User: How does this 65-residue minibinder sit on its target, a Clostridiaceae phosphatidylinositol kinase?

Target: MMIERTKTIMKNINIKKLTDTKLKSTNNKKVEEHVHTGVYEGERKDGKIHGYGIYTYTNGTKYVGYWKENTMHGEGTLTWANGEKYIGNWKDDEKHGYGIYTWPDGESYVGNWENDLKTGHGIYSWSNGDTYAGDWLEDNCHGYGIETLNNGDKYIGEWKNNMKNGKGMHISSSGEVFIGEFVDNKKL

Starting binder: DKDEEKEIIQIIIKILKRFSDDPDIAEIVDEVESEIDDNDNDDMDEEDLEEMIKILASLLERIFR

Predicted starting complex, target first:
Amino acid sequence: MMIERTKTIMKNINIKKLTDTKLKSTNNKKVEEHVHTGVYEGERKDGKIHGYGIYTYTNGTKYVGYWKENTMHGEGTLTWANGEKYIGNWKDDEKHGYGIYTWPDGESYVGNWENDLKTGHGIYSWSNGDTYAGDWLEDNCHGYGIETLNNGDKYIGEWKNNMKNGKGMHISSSGEVFIGEFVDNKKL
Amino acid sequence: DKDEEKEIIQIIIKILKRFSDDPDIAEIVDEVESEIDDNDNDDMDEEDLEEMIKILASLLERIFR
Repeated sequence: MMIERTKTIMKNINIKKLTDTKLKSTNNKKVEEHVHTGVYEGERKDGKIHGYGIYTYTNGTKYVGYWKENTMHGEGTLTWANGEKYIGNWKDDEKHGYGIYTWPDGESYVGNWENDLKTGHGIYSWSNGDTYAGDWLEDNCHGYGIETLNNGDKYIGEWKNNMKNGKGMHISSSGEVFIGEFVDNKKL
Repeated sequence: DKDEEKEIIQIIIKILKRFSDDPDIAEIVDEVESEIDDNDNDDMDEEDLEEMIKILASLLERIFR
């Protein structure tokens, strides 16, 4: 009875801390178009924004890159007024393909994007020096990956919904190694 | 447990393939993958598998440095 309650408490504590506070949300173009107007300088085709050009919003948000029929498409850089930045590929106004997203505090994501979401393979770097390199599905750490904490602790293994889940290996900063099953960030 | 160790080896291999274009690493990965996929290869004990894990983990650390 006490053992089962203790297991429940430990599981709940770890899940909340890891999933809710660690990954930042990313910005997108639709938020800027809803709130702000802009000025375009660049190429056009058949009256539409097309080819290379610069779109500058009144709040200072700025896109520099390629366009297709009034949408950001191909290579381009969007710098938001708050200092967030995306350098990479676009498809129909959405982050797509390979791209680099940076936050003003030095946090970053380098990898694949689809429909404005982190996907495929990518490296997320936190401002404190922690990293995750692995698979992504719809903005979540997923599949296989390695987490390295700034204190030297490492996890190599399976991930689901931003949590260590499945088979994995934990290496502590002191060199202790555990190989086994993880459920929601906890060793079984 | 040999099954757990083989599963970790396969996970490390998948990560190495996703994040490295180094041909020397690719050659090591291919050799290891061939050895652990052979159902008739009973020559590897747990100590051999642990040593293989250490080598592969060392490669991971070099890639992400």

Model: Every structure and outcome here is computed, with nothing measured in a lab. The binder lays helices 1 and 3 across the target's strands, where glycines leave shallow hollows among larger side chains. Replacements are always in the binder, and residues numbered above 65 are the target's. Each variant builds on the incumbent, the best design so far.

User: Does I to L at position 8, with L to F at position 60, damage the interface?

Model: I8 rests on G168, M169 and I179, and L60 on I156. Yes, predicted binding suffers. No reliable pose emerges; both replacements stay hydrophobic, so shape may matter.

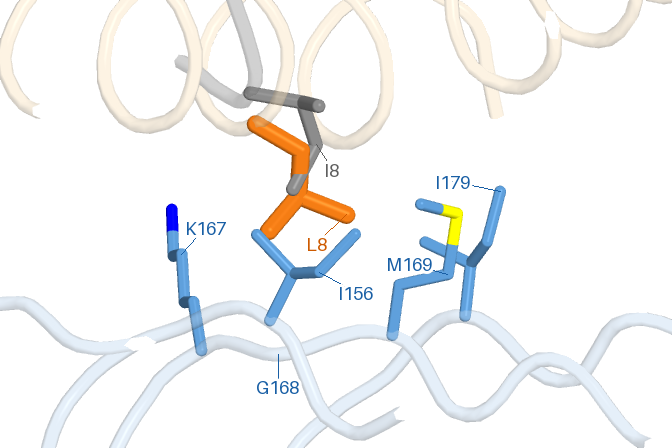
I to L at position 8 near G168, M169 and I179, with the old side chain gray, the new orange and target residues blue. Here and below, any dashes link polar atoms that lie close in one sampled model; the discussion ignores those that don't recur across predictions.

User: What verdict would you give K to D at position 14 plus I to Y at position 15?

Model: Both originals touch Y144, and I15 also meets G145. Unfavourable; modelled binding falls sharply. The placement is uncertain, but tyrosine may crowd the hollow, or aspartate cover Y144 poorly.

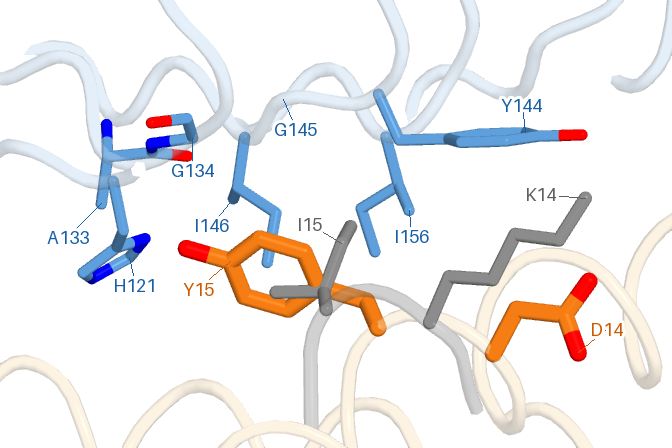
K to D at position 14 and I to Y at position 15, near Y144 and G145.

User: Will I to M at position 11, F to H at position 19 and E to Q at position 61 strengthen engagement?

Model: I11 contacts Y144, G157 and K167; F19 covers H121, G122, I123, A133 and G134; E61 meets K154. No, predicted engagement is far weaker, without a dependable pose. Polar histidine may suit that patch poorly, though blame cannot be assigned.

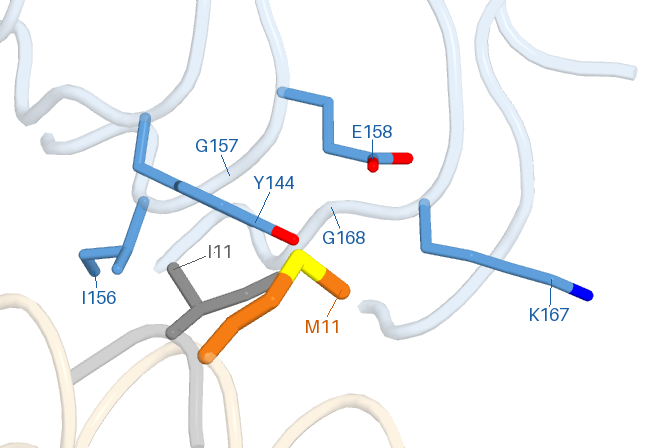
I to M at position 11, near Y144, G157 and K167.

User: Up, down or flat: binding after I to W at position 8 and F to M at position 19?

Model: I8 covers the hollow at G168, and F19 the one at G122 and G134. Far down, in the prediction. With no settled pose, I can only suspect excess bulk at 8 or the missing ring at 19.

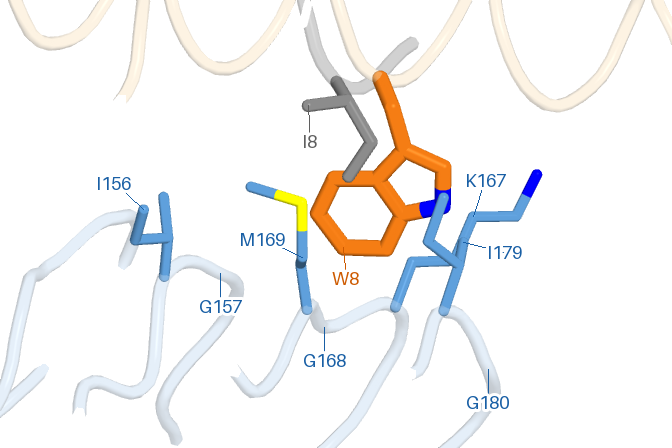
I to W at position 8, near G168, M169 and I179.

User: Imagine only L to N at position 60. How would affinity compare?

Model: L60, on helix 3, leans against I156. Expected affinity is lower. No convincing pose remains, probably because a polar amide is a poor partner for isoleucine.

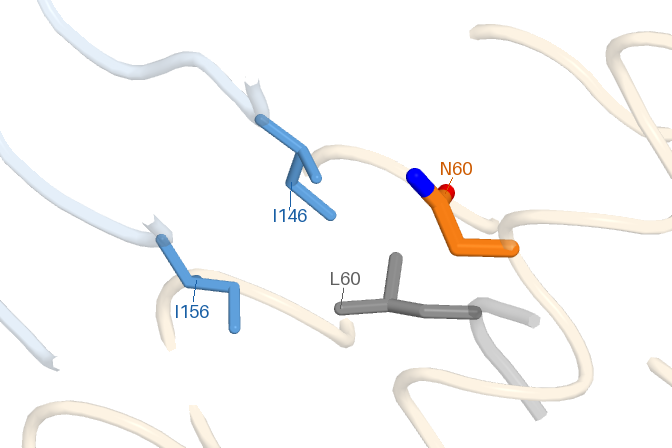
L to N at position 60, near I146 and I156.

User: Does I to F at position 11 harm the interface?

Model: I11 nestles over G157, between Y144 and K167. Yes, computed binding suffers. The pose is unresolved, and the ring may be too large for that gap.

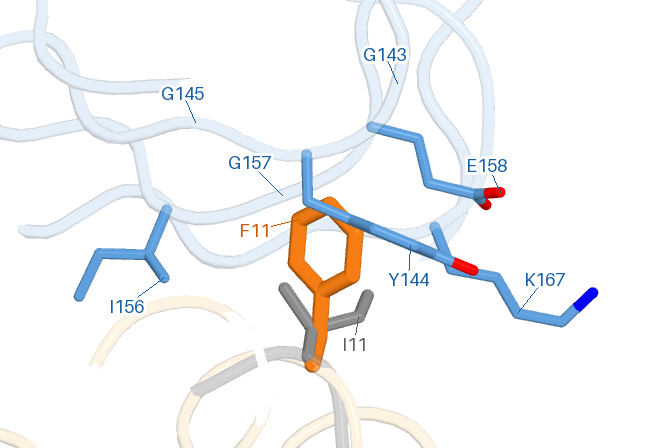
I to F at position 11, overlaid on the earlier pose near Y144, G157 and K167.

User: What is your verdict on F to L at position 64?

Model: F64, ending helix 3, touches I123, A133 and I146. Favourable; predicted binding rises, making this the incumbent. L64 keeps I123 and A133, while the binder shifts to bring E4 onto I179 and E50 onto V177. A smaller side chain may let the helices settle better.

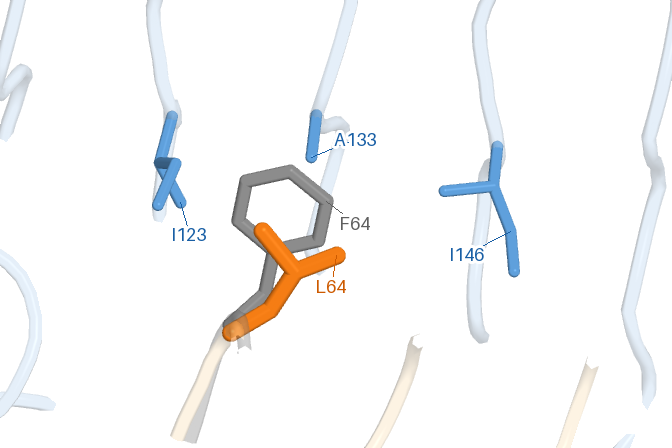
F to L at position 64 near I123, A133 and I146, with the old binder overlaid on the new pose.

User: Will I to L at position 15 and L to I at position 64 tighten the grip?

Model: I15 lies against Y144 and G145, and L64 against I123 and A133. Yes, the modelled grip is stronger, and both carry forward. Those contacts persist in a shifted pose, L15 adds I146, and R18 gains a backbone hydrogen bond to H121. Altered branching at either position may improve the fit.

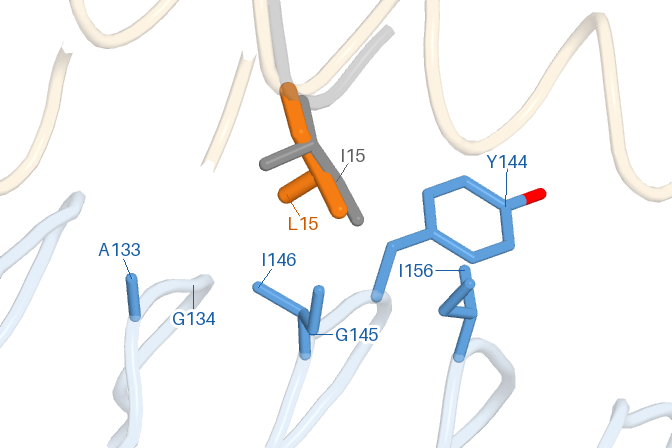
I to L at position 15, near Y144, G145 and I146.

User: Up, down or flat after I to E at position 12, E to D at position 50 and A to P at position 57?

Model: I12 contacts I156, A57 grazes it, and E50 meets V177. About flat, as predicted, so the incumbent stays. The binder moves: E12 only brushes I156 and M169, D50 disengages, and R18's hydrogen bond disappears. P57 settles against I156, perhaps compensating despite proline's tendency to disrupt helices.

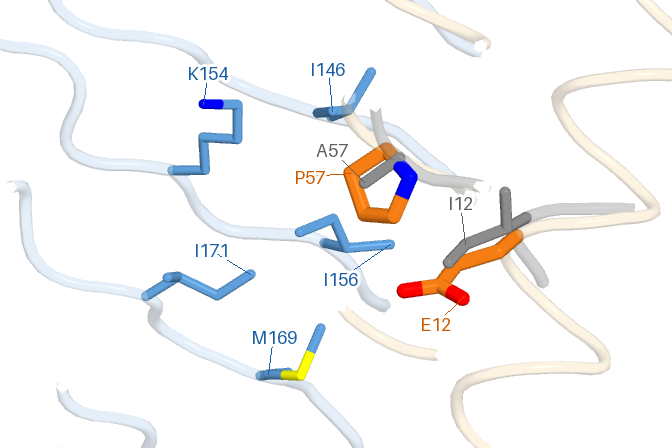
A to P at position 57 and I to E at position 12, near I156 and M169.

User: Imagine D to Y at position 1, K to I at position 14 and F to W at position 19. How does affinity compare?

Model: D1 has no lasting contact, K14 touches Y144, and F19 fills the hollow beside H121. Predicted affinity is much lower. The new residues keep the same partners, but the pose changes: L15 loses I146, and R18 loses its hydrogen bond and its packing against D135. Bulkier tryptophan may displace helix 1.

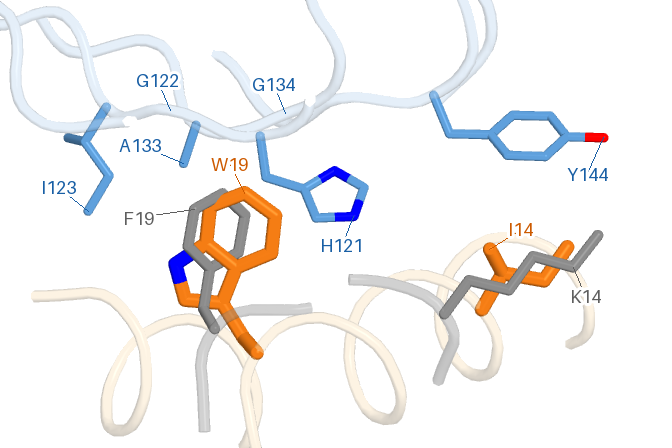
F to W at position 19 and K to I at position 14, near H121, G134 and Y144.

User: Do I to A at position 12, L to E at position 15 and I to N at position 64 damage the interface?

Model: I12 meets I156; L15 covers Y144, G145 and I146; I64 touches I123 and A133. Yes, computed binding suffers badly. No trustworthy pose survives, plausibly because so much hydrophobic surface goes at once.

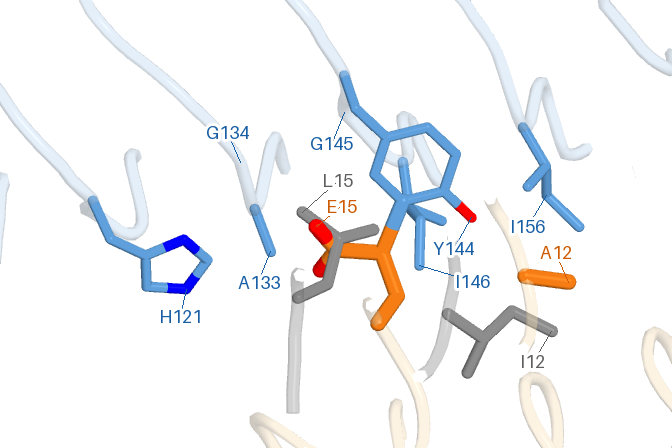
L to E at position 15 and I to A at position 12, near Y144, I146 and I156.

User: How would you judge M to F at position 44?

Model: M44 occupies a loop without steady target contact. Neutral; predicted binding is about flat. F44 also stays off the interface, which probably explains it.

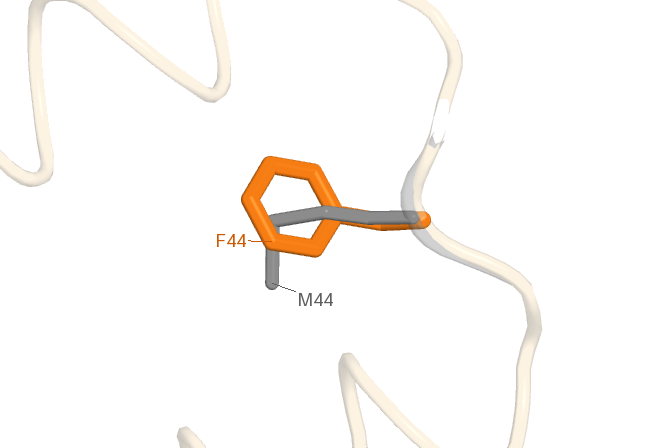
M to F at position 44, with no target residue nearby.

User: Will R to E at position 18 engage the target more strongly?

Model: R18 has a salt bridge to D135 and a backbone hydrogen bond to H121. No, about as strongly in the model. E18 keeps the hydrogen bond but faces D135's like charge. As the binder shifts, I8 gains I156 and L15 loses Y144. The salt bridge appears dispensable.

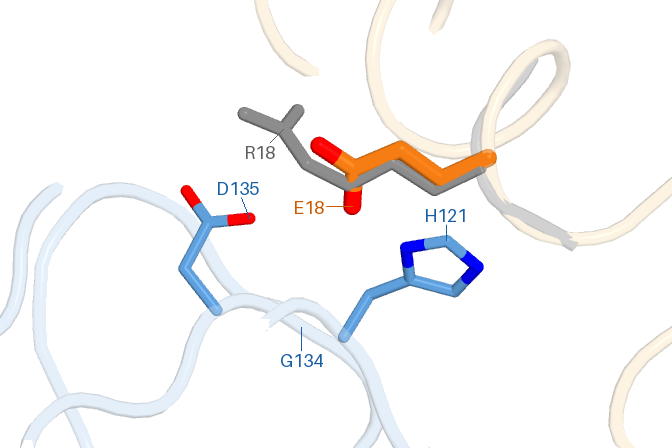
R to E at position 18 near H121 and D135, with the old binder overlaid on the new pose.

User: Up, down or flat after E to D at position 4, E to D at position 7 and E to M at position 50?

Model: E4 touches I179, E7 pairs with K167, and E50 meets V177. Predicted binding is up, giving a new incumbent. D4 keeps I179 and joins D7 in salt bridging to K167, while M50 rests on V177, though K54 loses a hydrogen bond to G175's backbone. Added charge pairing or a greasier partner for valine could be responsible.

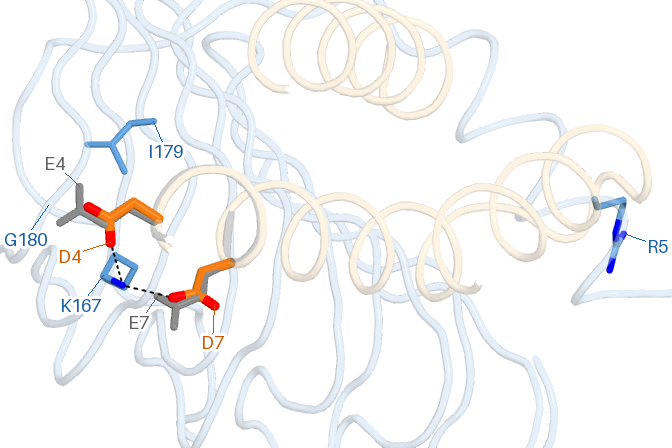
E to D at positions 4 and 7, near the target's R5, K167 and I179.

User: Suppose the only difference is I to V at position 12. What happens to affinity?

Model: I12 sits against I156. Expected affinity is comparable, so the incumbent stands. V12 holds that contact and E61 gains a hydrogen bond to T148, suggesting valine is large enough.

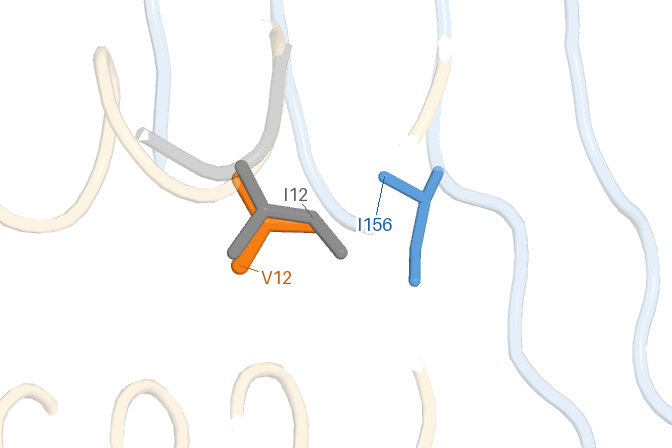
I to V at position 12, beside I156.

User: Does S to E at position 34 hurt the interface?

Model: S34, on helix 2, has no stable target partner. No, predicted binding holds. E34 finds none either, so its charge probably matters little.

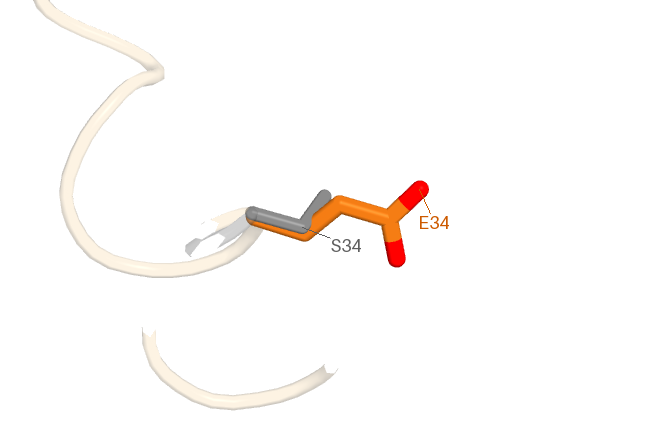
S to E at position 34, with the old binder overlaid on the new pose and no target residue nearby.

User: What verdict goes to I to T at position 11, I to T at position 53 and I to V at position 64?

Model: I11 touches Y144 and G157, I53 meets M169, and I64 spans I123 and A133. Neutral; modelled binding is roughly unchanged, and none is kept. Both threonines retain their partners, perhaps because they branch like isoleucine, while V64 keeps only A133. E61 gains packing against T148, but E5 loses I179 and L15 loses I146.

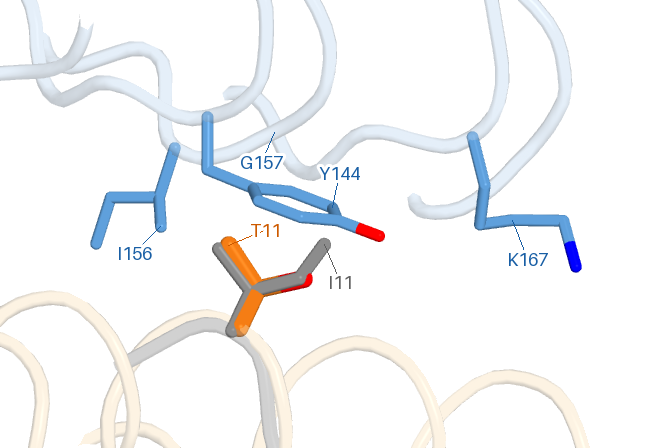
I to T at position 11, near Y144 and G157.

User: Which design comes out best, and what does this target want?

Model: The best combines E to D at positions 4 and 7, I to L at position 15, E to M at position 50 and F to I at position 64. Its predicted binding is far better than the starting design's, with a confidently modelled interface.

Final binder: DKDDEKDIIQIIIKLLKRFSDDPDIAEIVDEVESEIDDNDNDDMDEEDLMEMIKILASLLERIIR

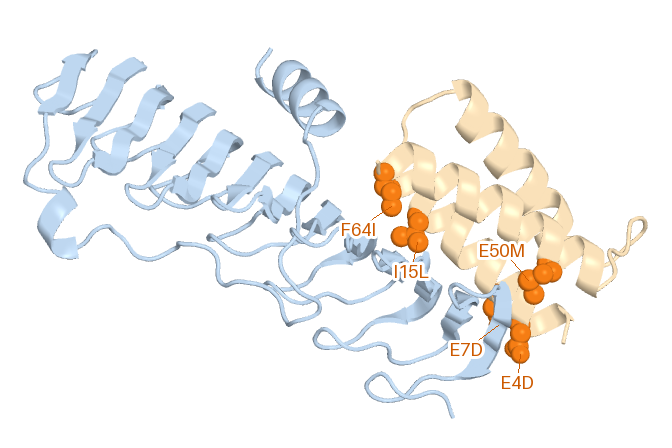
The final complex, with the target pale blue, the binder pale orange and side chains that differ from the start as orange spheres.

The predictions favour closely fitted hydrophobic side chains over the target's glycine-rich strands. Helix 1 supplies I8 over G168, I11 over G157, L15 over G145 and F19 over G122 and G134, with isoleucine or valine at 12 against I156. On helix 3, they favour leucine at 60 and a medium aliphatic residue over phenylalanine at 64, while I53 covers M169. Aspartates at 4 and 7 beside K167 and methionine at 50 on V177 are favoured as a set.

Positions 34 and 44, the charge at 18, and threonines at 11 and 53 appear to offer latitude. The predictions argue against phenylalanine at 11 and asparagine at 60. Less certainly, since these came with other replacements, they also discourage tryptophan at 8, tyrosine or glutamate at 15, and giving up F19.